The target was the PilT protein domain-containing protein from Comamonadaceae.

Target sequence: MRVLVDTNALIYLLDKRSPRNIQDRLKGLVEDIDKTRGQLIIPTLVVTEYLVGAGSAGKALLDALMSSRFVLVAPFDHVAAEECAAMQATANATGNKRHPLGRNTAWQKVKVDRQILAIAKVRNASVVADDEDVCKLAKDWGIPFATTSELPLPEWAKQLHLVGVPPPSINSPTTLRPIKV

Starting minibinder sequence: SKEVVEDIFDFLLDWYESMAFPKKLKKIVKEYNLEKLKKEFEEGGDKKEIIKKLEDLRKRLEEEQKKSGPLPFAVFFIQTVEVLIKEIEKEL

Co-folded model of the target and the binder:
Amino acid sequence: MRVLVDTNALIYLLDKRSPRNIQDRLKGLVEDIDKTRGQLIIPTLVVTEYLVGAGSAGKALLDALMSSRFVLVAPFDHVAAEECAAMQATANATGNKRHPLGRNTAWQKVKVDRQILAIAKVRNASVVADDEDVCKLAKDWGIPFATTSELPLPEWAKQLHLVGVPPPSINSPTTLRPIKV
Amino acid sequence: SKEVVEDIFDFLLDWYESMAFPKKLKKIVKEYNLEKLKKEFEEGGDKKEIIKKLEDLRKRLEEEQKKSGPLPFAVFFIQTVEVLIKEIEKEL
């Protein structure tokens, strides 16, 4: 299985302050990818966004993840650019443009979201993303998708949640901050 | 920095205590007592000795993974141990 993650999903995986339920779902995803000898795909655009908010520990953890043989760091290359252009041309022809509030900010976000999904399409990957606009674009482009909360809770985590596992501490020294561009 | 090393130790401890972490590897990791190694680092213990123990841990985990094939979380955990060693070396 091939799965592309957005910046929020990557932060939830690596930041111990993340909600335990969400982090356990993402640990389960990594387990399934490893068992199937699949790939976790991290776009270079996502690496940039993560690093803007990451401290030195967050950078070190991302380096360890990216060094893992099941991880593919995927650029927005010319093949992805051609796919992105085809999708944009289809959106223009069908009149399925977005009309964003705050046009310049929303327009830049739509361009980034399209680039991420073009990488997923070229790599034949499903997408895990917590952004409603990314999910809508994935649906329109026929790319399988889920939010982090829609990921299956692994069987081993169901027992922990049934016995009332204490919530994660919010006073952790972890400095990772999610930032969406 | 010392905070970076401590944060990576905390991540390894959380990752190792996960129910998804392979039981065969969990027994090996327990022999090295990562909580004690973190405490020794925090208290200004012998960094070269800590590195030596972590290198031995990494080698044993890699050998077990070769025998058993790919195990869940093992690849990422081993890479994180390697990163931890490098971060401690910066503090020498």
């Amino acid at each position: 299985m091939r799965v592309l993650v957005d910046t929020n999903a990557l932060i939830y995986l690596l930041d111990k302050r993340s909600p335990r339920n969400i982090q356990d779902r993402l640990k389960g995803l990594v387990e399934d990818i490893d068992k199937t000898r699949g790939q976790l795909i991290i776009p270079t655009l996502v690496v940039t966004e993560y690093l803007v908010g990451a401290g030195s520990a967050g950078k070190a953890l991302l380096d360890a993840l990216m060094s893992s043989r099941f991880v593919l760091v995927a650029p927005f290359d010319h093949v992805a650019a051609e796919e992105c252009a085809a999708m944009q041309a289809t959106a223009n022809a069908t009149g399925n443009k977005r009309h964003p509030l705050g046009r310049n900010t929303a327009w830049q976000k739509v361009k980034v979201d399209r680039q991420i999904l073009a990488i997923a399409k070229v790599r034949n990957a499903s997408v895990v993303a917590d952004d409603e606009d990314v999910c809508k674009l994935a649906k329109d482009w026929g790319i399988p998708f889920a939010t982090t909360s829609e990921l299956p809770l692994p069987e081993w985590a169901k027992q922990l949640h049934l016995v009332g596992v204490p919530p994660p501490s919010i006073n952790s020294p972890t400095t990772l901050r999610p930032i969406k561009v | 920095s010392k905070e970076v090393v401590e944060d990576i130790f905390d991540f390894l401890l959380d990752w190792y205590e996960s129910m998804a972490f392979p039981k065969k590897l969990k027994k090996i990791v327990k022999e090295y007592n990562l909580e004690k190694l973190k405490k020794e680092f925090e208290e200004g213990g012998d960094k070269k000795e800590i590195i030596k123990k972590l290198e031995d841990l990494r080698k044993r985990l890699e050998e077990e993974q070769k025998k058993s094939g790919p195990l869940p979380f093992a690849v990422f955990f081993i890479q994180t141990v390697e990163v931890l060693i490098k971060e401690i070396e910066k503090e020498l």

All structures and binding outcomes below were computed from modelled interfaces, not measured.

## Step 1: D7E+S18Y+F76L

With D7E+S18Y+F76L, the design was predicted to be a far poorer binder than its parent, the starting sequence. In the parent, binder D7 lay against target A57, S18 grazed target K27 and W156, and F76 rested on target L14, A64 and L65. The variant could not be placed reliably. Leucine may have underfilled that hydrophobic patch, but its effect was not isolated.

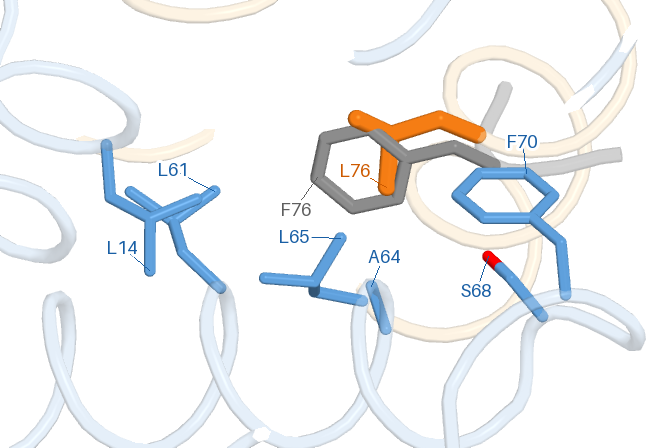
F76L near target L14, A64 and L65, with the old side chain in gray, the new one in orange and target residues in blue. Dashes in these pictures mark polar contacts in a single prediction; the text goes by what most predictions agree on, which may be fewer bonds.

## Step 2: V4L+F11M+V75E

V4L+F11M+V75E gave a probable impairment of modelled binding. On binder helix 1, V4 had contacted target S56 and A57, and F11 target L14 and L61; on helix 5, V75 had met target S68. No dependable pose emerged, and the loss could not be assigned to any one replacement.

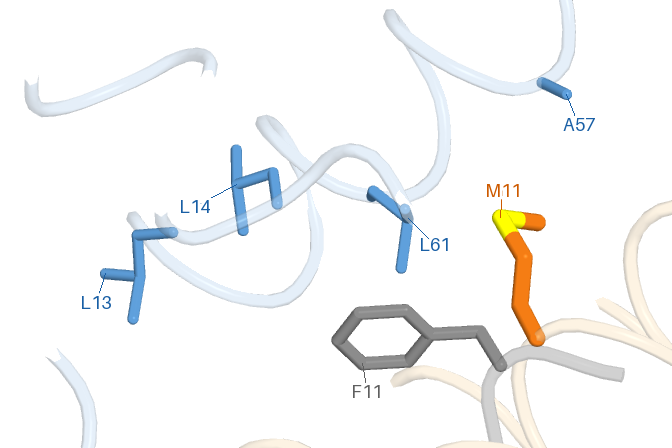
F11M beside target L13, L14, A57 and L61.

## Step 3: A20W+F73E+Q79N

For A20W+F73E+Q79N, the computed verdict was a severely impaired binder. Binder loop residue A20 had touched target W156, while F73 lay along target K27 and Q79 against target A64 and S67. The variant's binding mode was uncertain. Crowding in the loop, loss of an aromatic ring and a shorter amide could each have contributed.

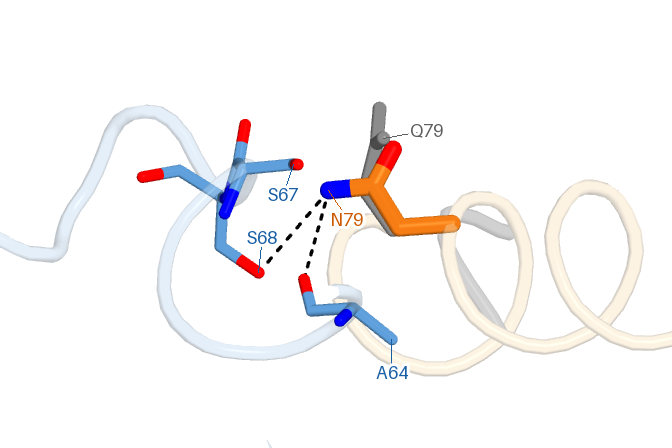
Q79N with target A64, S67 and S68.

## Step 4: D14N+F76Y

On this prediction, D14N+F76Y made binding much weaker. Binder D14 had formed salt bridges with target R20 and K27, which neutral asparagine cannot do, and tyrosine added a hydroxyl where binder F76 had faced nonpolar target L14, A64 and L65. Either change was a plausible cause, although no trustworthy complex was obtained.

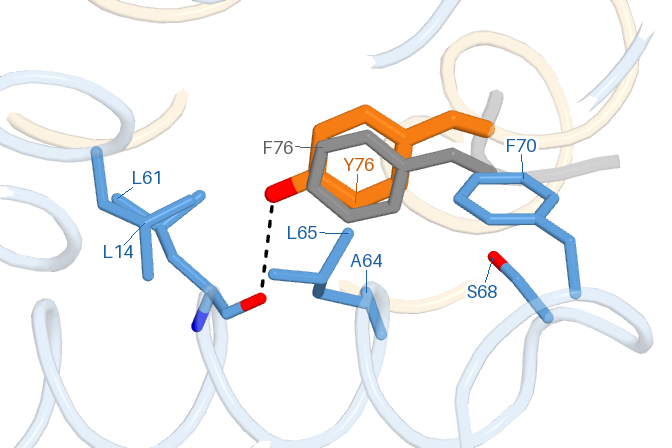
F76Y among target L14, L61, A64 and L65.

## Step 5: F11L

With F11L engineered in, the target was expected to find the binder a far looser partner. Binder F11 had sat against target L14 and L61, whereas the variant had no well-defined placement. Because leucine is also nonpolar, this single replacement suggested that the site needed the reach or flat face of the ring as well as hydrophobicity.

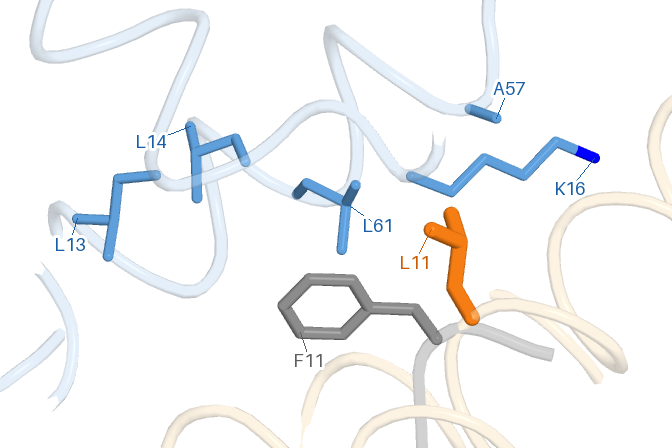
F11L and the surrounding target L13, L14 and L61.

## Step 6: I8R+S18N+Q79H

I8R+S18N+Q79H yielded what was predicted to be a much poorer binder than the parent. Binder I8 had only brushed target A60, and S18 target K27 and W156, while Q79 had contacted target A64 and S67. The new contacts could not be established. Putting a charge in place of I8 might have disturbed the binder's own packing, but the other replacements could equally have been responsible.

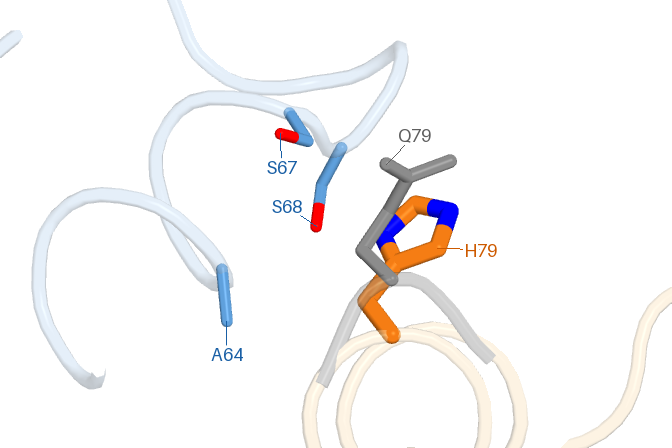
Q79H next to target A64, S67 and S68.

## Step 7: S18R

S18R gave a large predicted improvement and became the parent. Where serine had scarcely reached the target, binder R18 formed a salt bridge with target D24 and lay against target R20 and W156. Binder D7 also gained a salt bridge with target K16. In this pose, the additions apparently outweighed the cost of bringing a positive charge close to target R20 and K27.

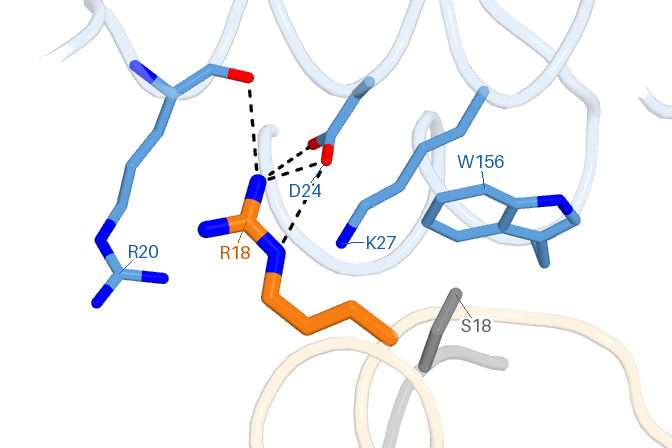
S18R with target R20, D24, K27 and W156.

## Step 8: Q79L

The computed verdict on Q79L was a greatly impaired binder. Binder Q79 had rested on target A64 and S67; leucine instead met target S67 and S68, and binder V75 lost its contact with target S68. A branched, nonpolar side chain may have fitted these serines less well than the longer, polar glutamine.

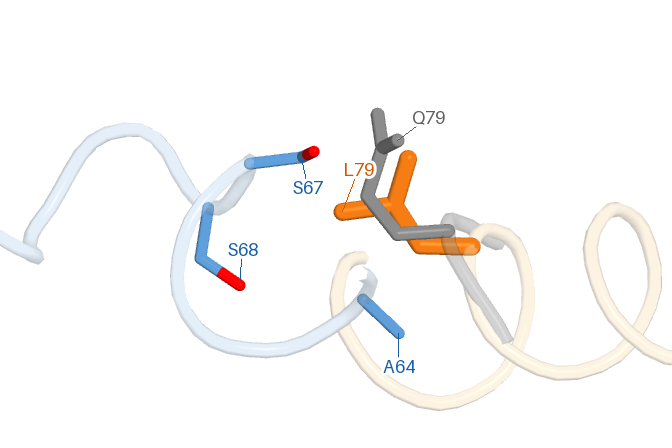
Q79L alongside target A64, S67 and S68.

## Step 9: D7E+D14T+F76I

As modelled, D7E+D14T+F76I made binding far weaker. In the parent, binder D7 paired with target K16, D14 paired with target R20 and K27, and F76 contacted target A64, L65 and F70. The variant lacked a credible pose. As in step 4, the charge at binder position 14 and the phenylalanine at 76 were removed together, so their contributions remained unresolved.

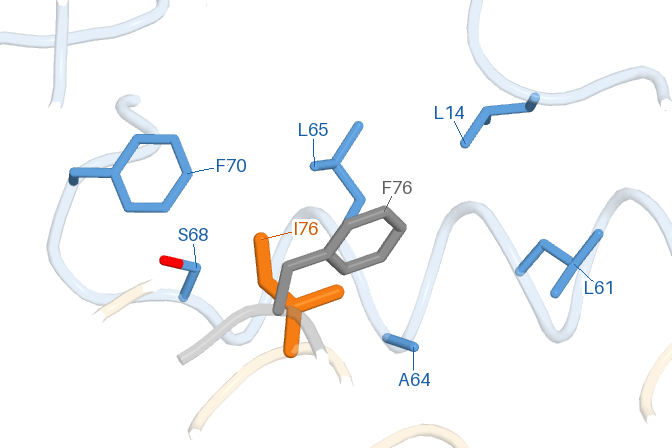
F76I near target A64, L65 and F70.

## Step 10: M19P

Introducing M19P was predicted to give the target a much looser partner. Binder M19, in the loop directly after R18, had leaned on target K27, and the variant could not be positioned with confidence. Proline restricts the backbone and may have been incompatible with the loop conformation of this particular parent.

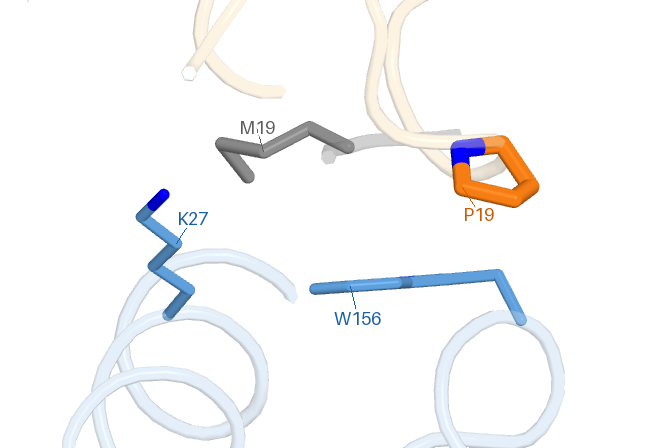
M19P near target K27 and W156, with the variant superimposed on the parent's pose.

## Step 11: E87F

With E87F, the design was computed to be a far poorer binder than the parent. Binder E87, on helix 5, had made only glancing contact with target A60, and phenylalanine settled more fully against it. The contacts did not explain the loss.

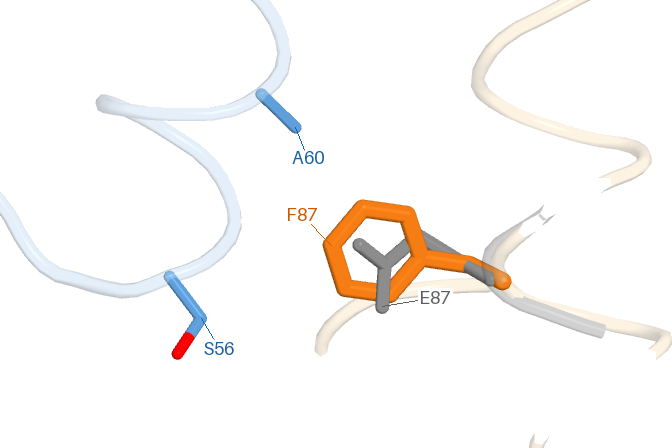
E87F beside target S56 and A60.

## Step 12: W15E+P70T+V75Y

W15E+P70T+V75Y brought a large predicted impairment. Binder W15 had lain across target L13 and K27, P70 had skimmed target R37 and R69, and V75 had contacted target S68 and R69. No reliable arrangement was found for the variant. Exchanging the broad indole for a carboxylate was one plausible cause, though it was not tested alone.

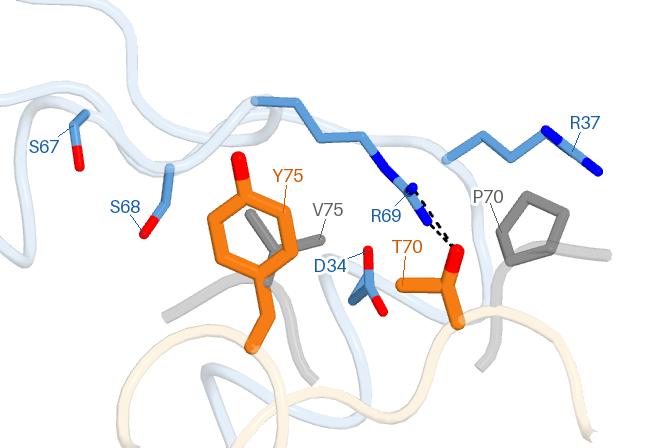
V75Y and P70T with target D34, R37, S68 and R69.

## Step 13: P72A

For P72A, the computed verdict was an improved binder, which was carried forward. Binder P72, on helix 5, had been in marginal contact with target D34. Alanine lay against target D34 and F70 and made a backbone hydrogen bond to that aspartate, plausibly through the amide hydrogen that proline lacks. Binder A20 also gained a backbone hydrogen bond to target E31, and binder L71 a contact with target D34.

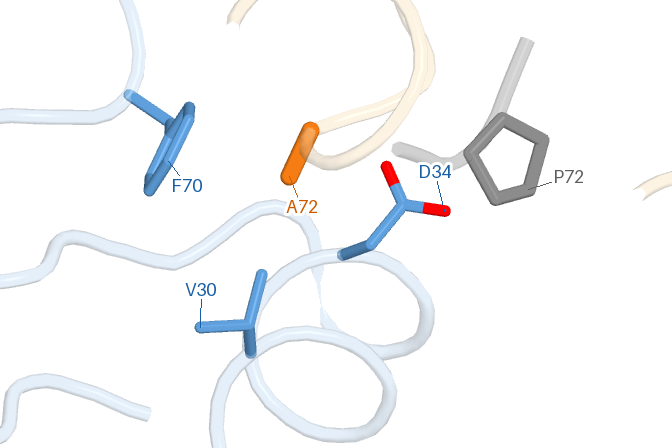
P72A near target V30, D34 and F70, with the old binder superimposed on the new pose.

## Step 14: A72F+V75D

On this prediction, A72F+V75D made binding stronger, and both replacements were kept. Binder F72 made a backbone hydrogen bond to target R69 in place of alanine's contacts with target D34 and F70. Where valine had rested on target S68 and R69, binder D75 still touched R69, hydrogen-bonded to its backbone and made a backbone hydrogen bond to target D34.

Binder W15, Q65 and F73 gained contacts with target V30, R69 and D34, respectively, while binder A20 and L71 lost those acquired in step 13. The added hydrogen bonding may have helped, but neither replacement could be credited separately.

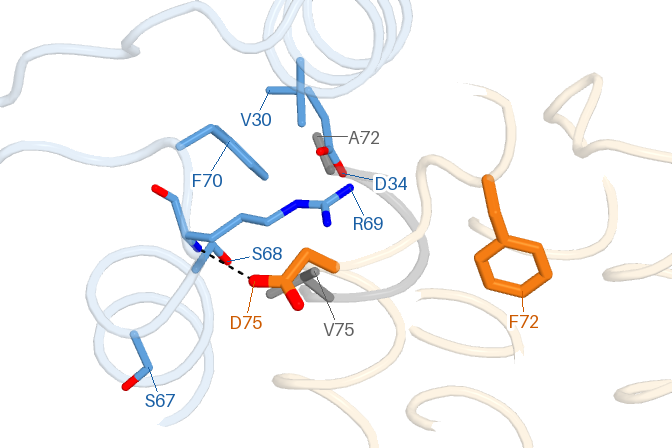
A72F+V75D among target D34, S68, R69 and F70.

## Step 15: M19I

With M19I built in, the target was expected to find an essentially unchanged partner, and the parent was retained. Binder M19 had reached target K27, E31 and W156, whereas isoleucine kept only W156. The other methionine contacts therefore seemed to add little in this background.

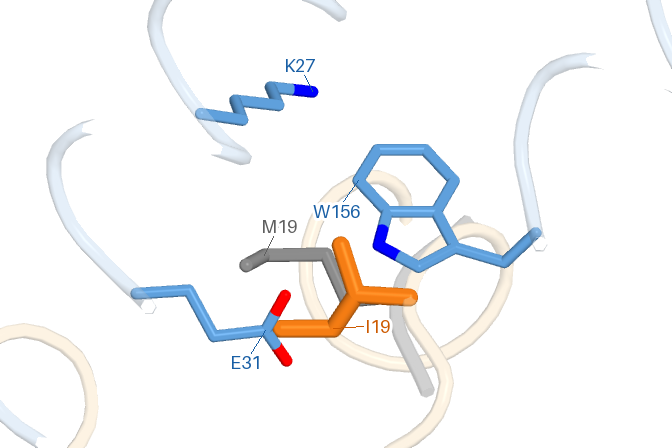
M19I with target K27, E31 and W156.

## Step 16: R18S+M19P+G69Y

R18S+M19P+G69Y was predicted to produce a better binder and replaced the parent. Returning to S18 gave up the salt bridge with target D24 and close packing on target R20 and W156, but also removed a like charge near R20. Binder P19 retained only target W156 from methionine's contacts. In another binder loop, Y69 lay against target R37, where glycine had made no consistent contact.

The pose shifted: binder D10, A20 and P70 gained contacts with target K16, E31 and F70, respectively, while binder D7 lost its salt bridge, and W15 and Q65 their contacts from step 14. Since S18R alone had helped and M19P alone had hurt, the loop's preferences probably depended on its neighbours and the pose. The gain could not be attributed to one replacement.

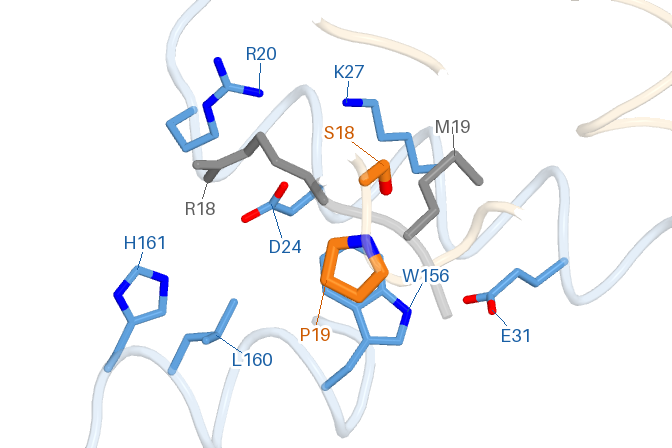
R18S and M19P near target R20, D24, K27, E31 and W156.

## Step 17: D7N

D7N was a probable wash for modelled binding and was not adopted. Both aspartate and asparagine at binder position 7 rested on target A57. With the salt bridge to target K16 already absent, the charge appeared dispensable.

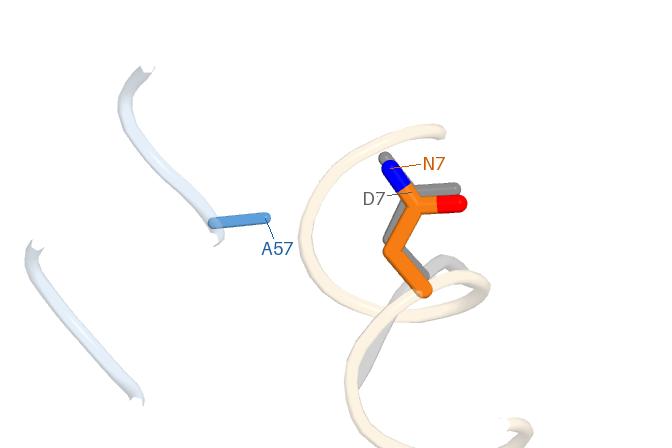
D7N beside target A57.

## Resulting design and interface preferences

The best design was that of step 16. It differed from the start by M19P+G69Y+P72F+V75D and was predicted to bind far better, with a confidently modelled interface.

Final sequence: SKEVVEDIFDFLLDWYESPAFPKKLKKIVKEYNLEKLKKEFEEGGDKKEIIKKLEDLRKRLEEEQKKSYPLFFADFFIQTVEVLIKEIEKEL

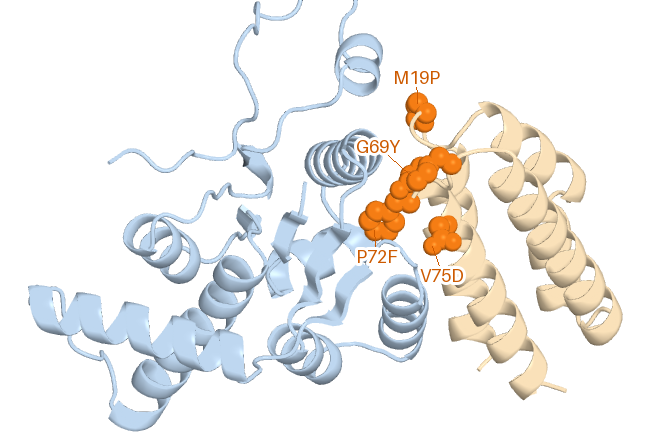
The whole final complex, with the target in pale blue, the binder in pale orange and side chains differing from the start as orange spheres.

The predictions favored an aromatic core on two binder helices. On helix 1, F11 covered target L14 and L61, and W15 target L13 and K27. On helix 5, F73 met target K27 and V30, and F76 target L14, A64 and L65. In the final pose, binder F72 filled a hydrophobic site formed by target V30, I33, L40, L65, F70 and V71, while its backbone hydrogen-bonded to target D34.

Around this core, they favored an acid at binder position 14 for target R20 and K27, a hydrogen-bond acceptor at 75 for target S68 and the R69 backbone, and glutamine at 79. The binder's small V4 and V83 met target alanines, its P19 and A20 lay on target W156, and its Y69 on target R37. Many of these preferences rested on contacts or combined replacements alone.

Single replacements argued against leucine at binder position 11 or 79, proline at 72 and phenylalanine at 87, and every combination that altered binder D14, W15, F73 or F76 fared far worse. Binder positions 18 and 19 were best judged together: proline at 19 was disfavored beside R18, but accommodated in the design carrying S18, Y69, F72 and D75.